# Substitutions in a nanobody against Staphylococcus VraC

The target is VraC, a protein from Staphylococcus, and the binder is a 116-residue nanobody (VHH).

Target sequence: MQHYLLDSNQRLNVSFSKDSVAAYYQCFNQPYRKEVPPLMCASLWPKFDLFKKYANSELILTKSAINQTQKIEVDTIYVGHLEDIECRQTRNITRYTMALTLTKNDQHVITVTQTFIKAMK

Starting nanobody: EVQLVESGGGQVETGGSLRLSCQASGSTSGINYTAWFRQRPGKEREFVATIASKNGATTYGSSVKGRFTISRDNAKSTVYLQMNSLKPEDTAVYYCYAFLTFGESWGQGTQVTVSS

Co-folded model of the target and the binder:
């Protein structure tokens, strides 16, 4: 019972480089802005041990929910925390819900909650 | 995880052509788009071209539009940059970049040198 929470305590210093954010805006043919698009937070998930156990799986994003209270700025260090919210398997489909929260100076910046499925044959 | 390896760089005279390749390995089905960037001597890294994985839509930087073409071969997990009508100002290290559903990846870069 104790092991299911060990990875959920991990906190990492994370940031978004100007180059990565610029590439995102360019892909969608938008002018560059210093503000980081919230969905780029998904790029941070592989840094967390909790996510790495799923990294070689074929996952399909089915839902995103965003609760943002402050702007995310390029080249700025935030503290990231990834949590496993739910994992359910029905037939050949495994459903995962995880949330990544960023803080700065102990203040909430954003929570991105994403749900994925894994198809099995 | 996705690893990107660029190739095809080298020296070429003004007006010449080169084709760069970016081969992806690992969990490549998670790539949402692939892009090329370049860093000219003494300059910041700048955008060159992008191709979206879903629909193949492309976008180009203004300095290369009409001369460069980005394309892909999904069977080889490879993205190409065809560079025509090369000029000395195209001299740079060219980097492949992939944005993933989860994560991002940069290649190590390949040098392109255009001589007069």
């Amino acid at each position: 019972m104790q092991h299911y929470l060990l990875d959920s305590n991990q906190r990492l210093n994370v940031s978004f480089s100007k180059d990565s954010v610029a590439a995102y805006y360019q892909c969608f043919n938008q002018p560059y802005r210093k503000e980081v698009p919230p969905l780029m937070c998904a790029s941070l998930w592989p840094k967390f041990d909790l996510f790495k156990k799923y990294a070689n799986s074929e996952l399909i994003l089915t839902k995103s929910a965003i609760n943002q209270t402050q702007k995310i700025e390029v080249d700025t260090i935030y503290v990231g925390h990834l949590e496993d919210i739910e994992c359910r398997q029905t037939r050949n489909i495994t459903r995962y819900t995880m949330a990544l929260t960023l803080t700065k100076n102990d203040q909430h910046v954003i929570t991105v909650t994403q749900t994925f499925i894994k198809a099995m044959k | 995880e996705v690893q990107l390896v660029e190739s095809g760089g080298g020296q070429v005279e003004t007006g010449g052509s080169l084709r760069l390749s970016c081969q992806a390995s690992g969990s490549t089905s998670g790539i949402n788009y692939t892009a090329w960037f370049r860093q000219r001597p003494g300059k910041e890294r700048e955008f060159v071209a992008t191709i979206a994985s879903k629909n193949g839509a492309t976008t180009y930087g203004s300095s290369v539009k009409g001369r460069f073409t980005i394309s892909r071969d999904n069977a080889k997990s490879t993205v190409y940059l065809q560079m025509n009508s090369l000029k000395p100002e195209d001299t740079a290290v060219y980097y492949c970049y992939a944005f993933l559903t989860f994560g991002e990846s940069w290649g190590q870069g390949t040098q392109v040198t255009v001589s007069s």

Residues are numbered sequentially along each chain, without an antibody numbering scheme. The site on VraC comprised a helical stretch from K18 to F28, a helical region around W45 and F51, and neighboring strands carrying L59, L61 and F116.

In the starting design, the nanobody's Y33, F37, F47, T50, Y97 and F99 lay along the first of these stretches. Its E44 and R45 formed salt bridges with target K18 and D19, while its F102 reached the hydrophobic group around target W45.

Every structure and every effect on binding described here was predicted by computer, and none was measured. Each trial was built on, and compared with, the best design up to that point, called the reference.

## Trial 1: T28N

With T28N in CDR1, predicted binding was stronger. Threonine had made no consistent contact with VraC. Asparagine hydrogen-bonded to the backbone of target Y54, and its own backbone paired with that of target L59. Its amide reaches farther than the threonine hydroxyl and probably helped anchor the loop. The variant became the reference.

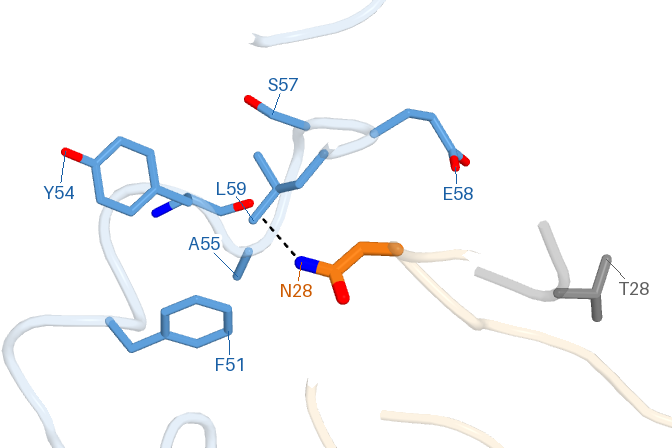
T28N near target Y54, S57 and L59, with the old binder laid onto the new pose; in all close-ups the old side chain is gray, the new one orange and target residues blue. These views use one predicted model apiece and draw its polar contacts as dashes; only those that persist from model to model count as bonds in the text.

## Trial 2: F102P

F102P in CDR3 gave a far poorer predicted binder. Phenylalanine had nestled against target W45, F51, L59 and F116, whereas the proline variant could not be placed on the target with confidence. Proline lacks the large aromatic ring and also constrains the backbone, and either could explain the loss. F102 was retained.

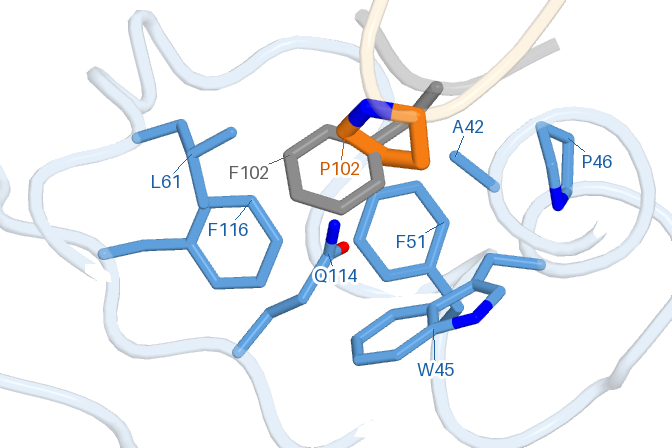
F102P with target W45, P46, F51 and F116.

## Trial 3: Y97L

Y97L, at the base of CDR3, was computed to be highly unfavorable. Tyrosine had rested against target A23, which leucine only grazed. Binder F99 gained contact with target A23 and C27, but binder N28 lost its hydrogen bonds to Y54 and L59. The shorter side chain may have left a gap that let the nanobody shift. The reference was unchanged.

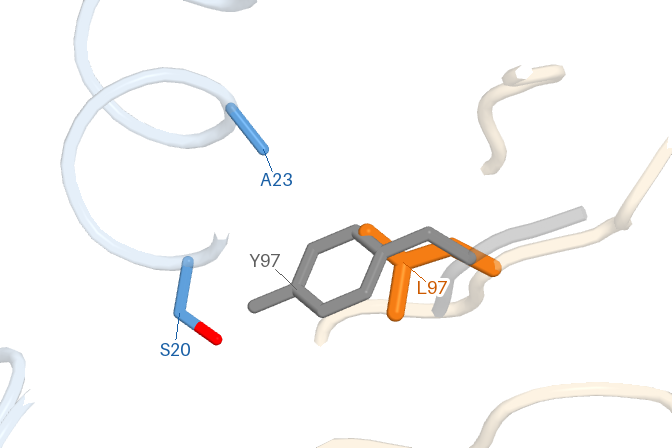
Y97L beside target S20 and A23.

## Trial 4: N32L, Y33F and F99L

Together, N32L and Y33F in CDR1 and F99L in CDR3 made a better predicted binder. Position 32 had no stable target contact before or after. At 33, losing the hydroxyl removed a hydrogen bond to the backbone of target Y24, but the ring now lay against Y24 and F28 as well as A23 and C27. Leucine at 99 kept the contacts with target Y24 and M40, and binder N28 added a hydrogen bond to the backbone of S57.

Closer nonpolar packing along the helix is a plausible explanation, although no single substitution can be credited. All three were carried forward.

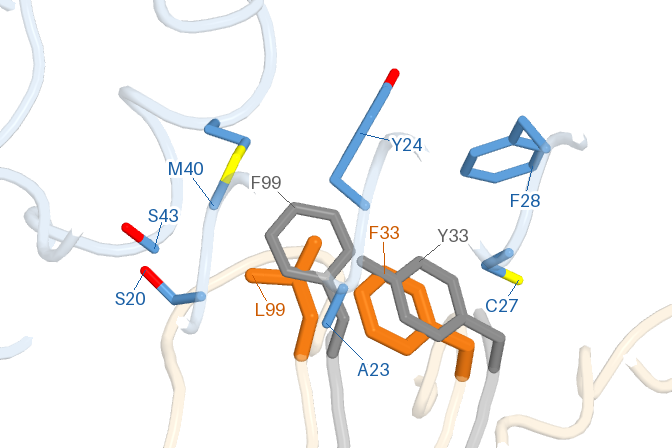
Y33F and F99L with target A23, Y24, C27, F28 and M40.

## Trial 5: K54S

Predicted binding was essentially unchanged by K54S in CDR2. Neither lysine nor serine engaged the target in a lasting way, so the positive charge there seemed to contribute little. The reference kept its lysine.

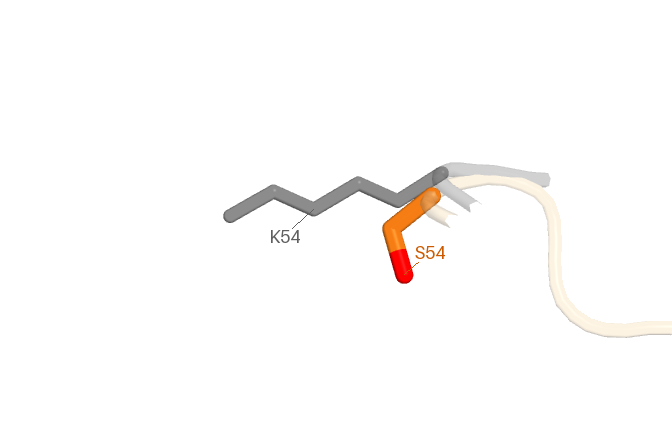
K54S, with no target residue close enough to be drawn.

## Trial 6: S29G

S29G in CDR1 weakened predicted binding. Serine had only brushed target L59, and glycine made no regular contact. So small a contact hardly explains the result, but glycine may have loosened the loop next to binder N28. Serine stayed.

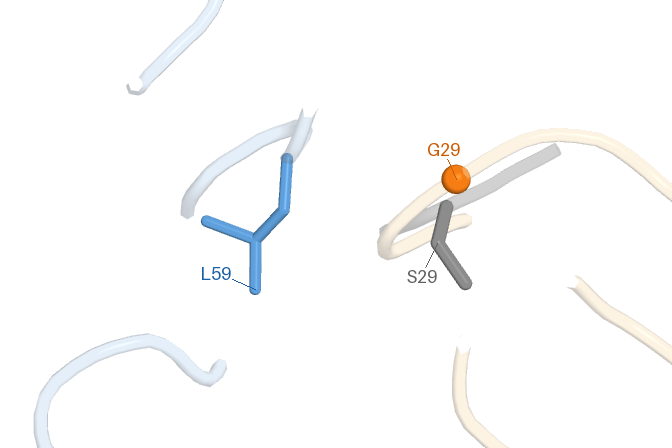
S29G beside target L59.

## Trial 7: S29N

For S29N, predicted binding was much weaker. In place of serine's light touch, asparagine hydrogen-bonded to the backbone of target L59. Meanwhile, binder N28 lost its bonds to Y54, S57 and L59. The new amide apparently displaced its neighbor, showing why an added hydrogen bond must be weighed against what it disturbs. The substitution was dropped.

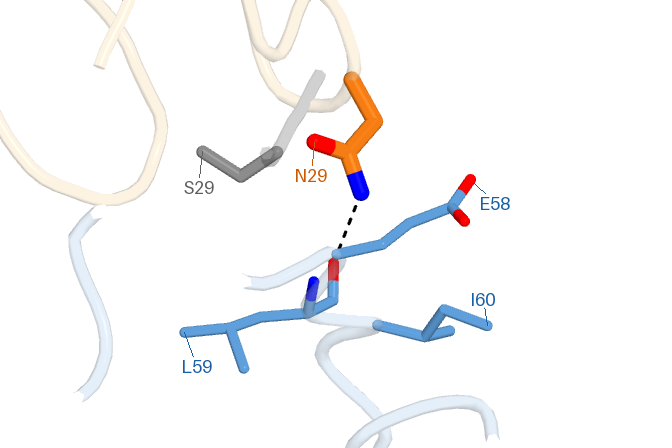
S29N near target E58, L59 and I60, with the old binder laid onto the new pose.

## Trial 8: Y97W

Y97W was computed to be highly favorable. In the reference, tyrosine lay against target S20 and A23, while tryptophan covered A23, Y24 and C27. Binder L99 gained contact with target F28, and binder E104 and W106 each hydrogen-bonded to S20. In exchange, binder F33 gave up A23 and Y24, and binder N28 lost its bond to S57.

The broad indole probably filled the space along the helix better than tyrosine, which fits the poor result with the smaller leucine. This variant became the reference.

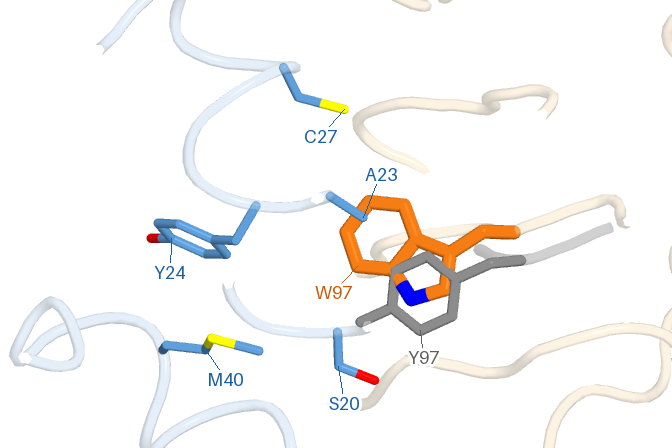
Y97W with target S20, A23, Y24 and C27.

## Trial 9: G103N

G103N in CDR3 produced a much poorer predicted binder. Glycine had formed a backbone-to-backbone hydrogen bond with target A42, whereas asparagine leaned on P46 instead. Binder F102 lost contact with A42 and L59, and binder N28 lost its bond to Y54. A side chain here likely prevented the loop from approaching as closely. Glycine was kept.

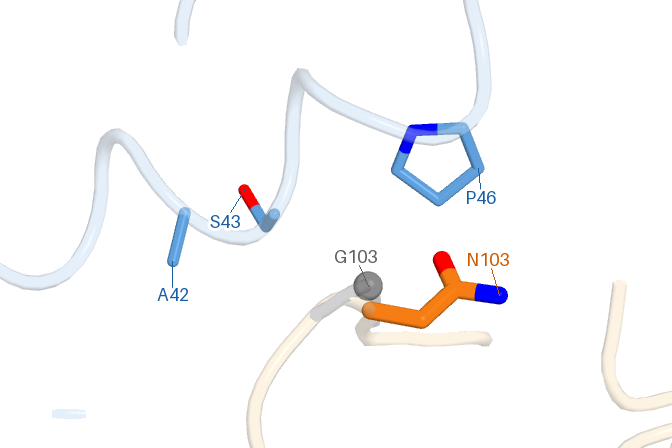
G103N with target A42, S43 and P46.

## Trial 10: F33I, F102S and E104D

Predicted binding fell steeply with F33I, F102S and E104D combined, and no reliable arrangement of the complex emerged. In the reference, F33 touched target C27 and F28, F102 sat against A42, W45, F51, L59 and F116, and E104 hydrogen-bonded to S20 while touching S43.

A small polar serine is an unlikely match for the hydrophobic surroundings of 102. However, the other substitutions removed a ring and shortened an acidic side chain, so the cause could not be isolated. None was kept.

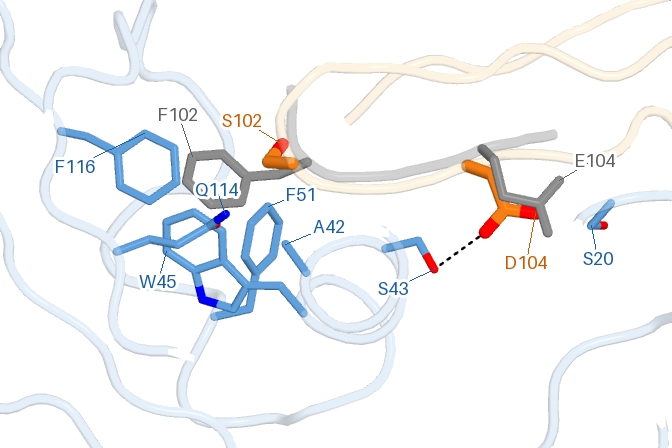
F102S and E104D with target S20, S43, W45, F51 and F116.

## Trial 11: T50Y, T59L and F102Y

The combination of T50Y and T59L in CDR2 with F102Y was computed to be strongly unfavorable. Tyrosine at 50 pressed against target C27, which threonine had only skimmed, and binder position 59 remained marginal near Q26. Tyrosine at 102 kept W45 and F51, touched P46 and hydrogen-bonded to Q114, but left A42, L59 and F116. Binder T101 also lost target L61, and N28 lost its bond to Y54.

The added hydroxyl may have drawn the ring out of position, though the CDR2 changes could also be responsible. The reference stood.

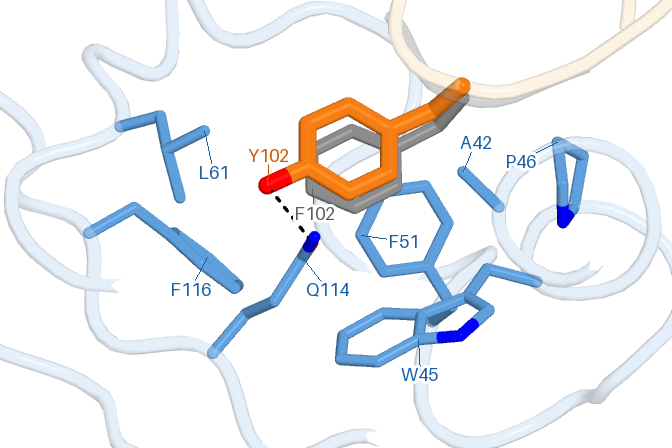
F102Y with target W45, P46, F51, Q114 and F116.

## Trial 12: G103P

With G103P, predicted binding was far weaker, and the position of the nanobody became uncertain. Proline has no backbone NH and cannot adopt many conformations open to glycine, so it plausibly disrupted the close backbone pairing with target A42. It was not adopted.

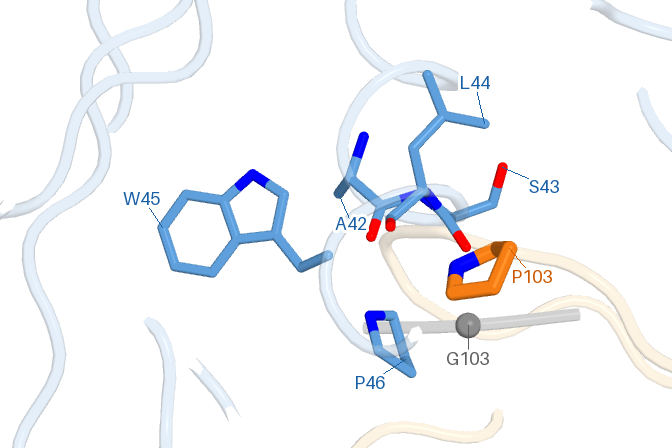
G103P near target A42, S43 and P46, with the variant laid onto the earlier design's pose.

## Trial 13: G103W

G103W likewise gave a far poorer predicted binder. The model offered no trustworthy complex in which to examine the indole. After asparagine and proline, the simplest inference was that the backbone contact with target A42 left little room for a side chain. G103 remained.

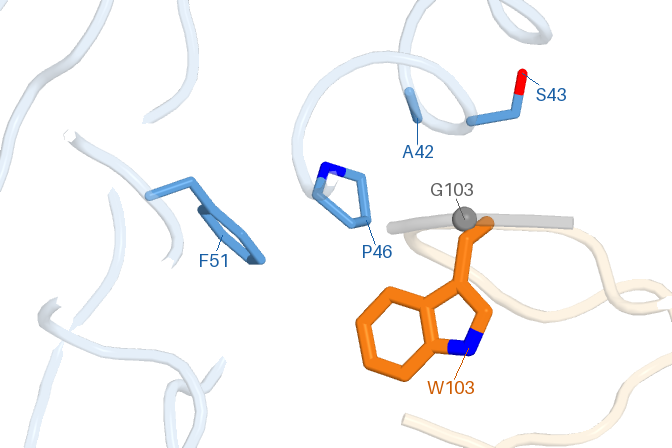
G103W with target A42, S43, P46 and F51.

## Trial 14: T50D, F102Y and G103F

T50D, F102Y and G103F together were computed to be very unfavorable, with no dependable binding geometry. They introduced a charge near target C27, added a hydroxyl to the ring that had lain against W45 and F51, and replaced the glycine paired with A42. The earlier single substitutions made G103F a likely contributor, but its share was unknown. All three were discarded.

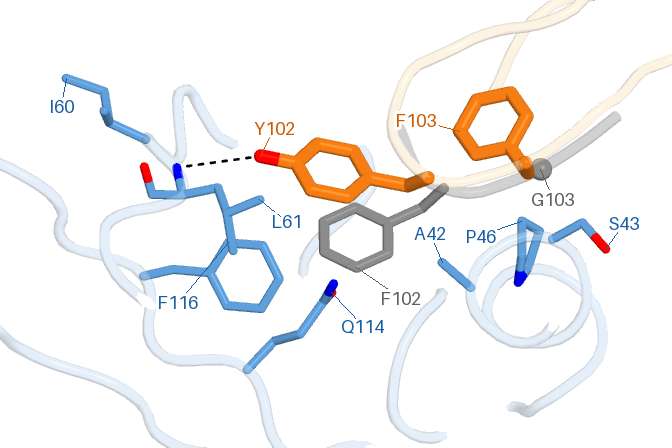
F102Y and G103F with target A42, P46, L61 and F116.

## Trial 15: T50R

T50R alone made predicted binding much weaker. Threonine had scarcely reached target C27, while arginine lay against it and hydrogen-bonded to its backbone. Elsewhere, binder E44 lost its salt bridge with K18, R45 its packing against D19, and W97 its contact with Y24. Accommodating the long side chain may have shifted the nanobody along the helix. Threonine was retained.

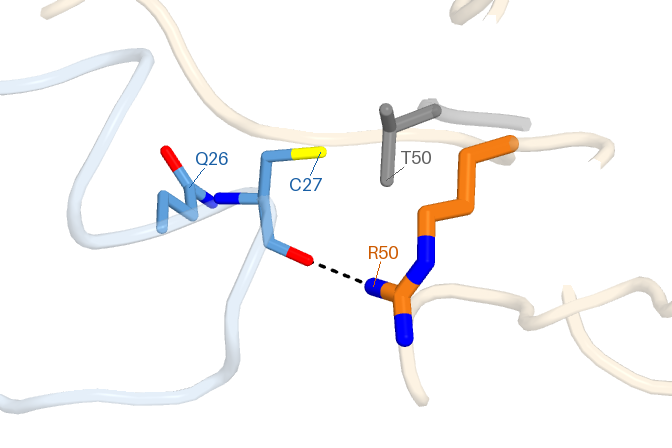
T50R beside target Q26 and C27.

## Trial 16: G30H, G103Y and E104Y

A far poorer predicted binder resulted from G30H, G103Y and E104Y, and its placement was too uncertain to assign contacts. In the reference, G30 lightly touched target L59, G103 paired with A42, and E104 engaged S20 and S43. Crowding at 103 would fit the earlier trials, but the effects at 30 and 104 could not be separated from it. The reference was kept.

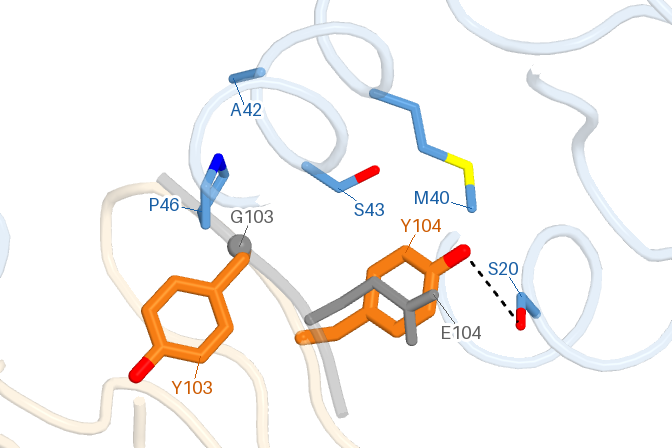
G103Y and E104Y with target S20, A42, S43 and P46.

## Trial 17: N28I, W97Y and T101I

N28I, W97Y and T101I in combination greatly weakened predicted binding. Isoleucine at 28 kept none of asparagine's contacts with target Y54, A55 and L59. Tyrosine at 97 returned to S20 and A23, leaving Y24 and C27, while isoleucine at 101 touched L61 as threonine had.

Binder S29 gained a hydrogen bond to E58, and F33 regained A23 and Y24, but L99 lost F28, E104 lost S43, and W106 lost its bond to S20. Removing two previously favorable residues probably accounted for the decline, leaving the effect of T101I unknown. The variant was set aside.

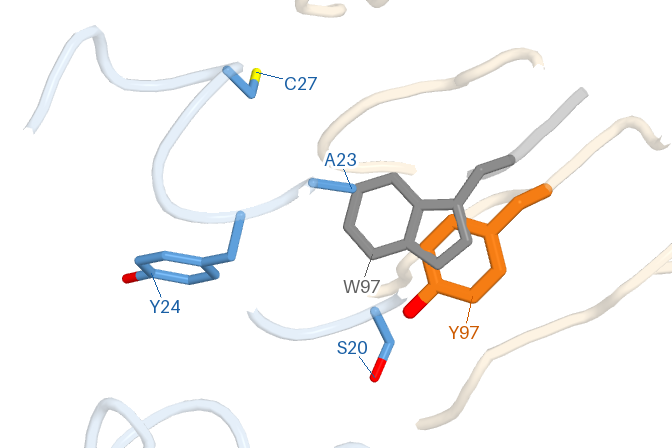
W97Y with target S20, A23, Y24 and C27.

## The final design

The best design overall came from trial 8 and carried T28N, N32L, Y33F, Y97W and F99L. It was a far better predicted binder than the starting nanobody, with a confidently modelled interface.

Final nanobody: EVQLVESGGGQVETGGSLRLSCQASGSNSGILFTAWFRQRPGKEREFVATIASKNGATTYGSSVKGRFTISRDNAKSTVYLQMNSLKPEDTAVYYCWALLTFGESWGQGTQVTVSS

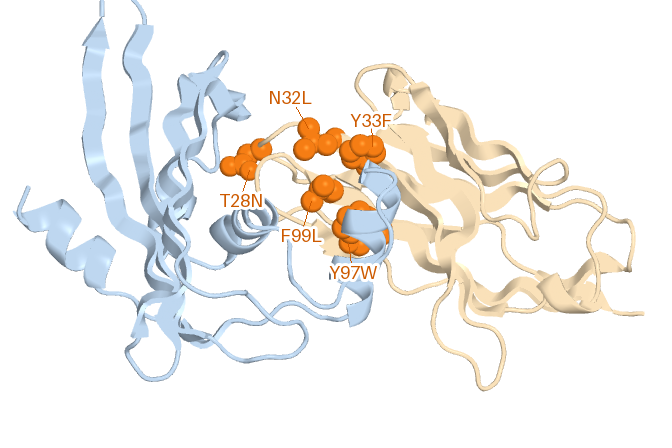
The final complex, with VraC in pale blue, the nanobody in pale orange and side chains that differ from the start as orange spheres.

## What VraC wants from a binder

Along the target helix bearing A23, Y24, C27 and F28, the predictions favor broad nonpolar coverage. Tryptophan at binder position 97 was clearly preferred to tyrosine, and tyrosine to leucine. F33 and L99 completed this surface, although they were only tested as a group with L32.

At the hydrophobic patch around target W45, F51 and F116, the predictions favor keeping binder F102, followed by G103 for backbone pairing with A42. In CDR1, they favor asparagine at 28 for hydrogen bonding near target Y54 and L59, with serine beside it at 29.

Binder E44, R45, E104 and W106 supplied polar contacts to target K18, D19 and S20, while F37, F47 and T101 added packing. Their individual importance was not tested.

The predictions argue against any side chain at 103, proline at 102, leucine at 97, glycine or asparagine at 29, and arginine at 50. They also discourage gaining a local contact at the expense of established ones, especially the hydrogen bonds made by binder N28.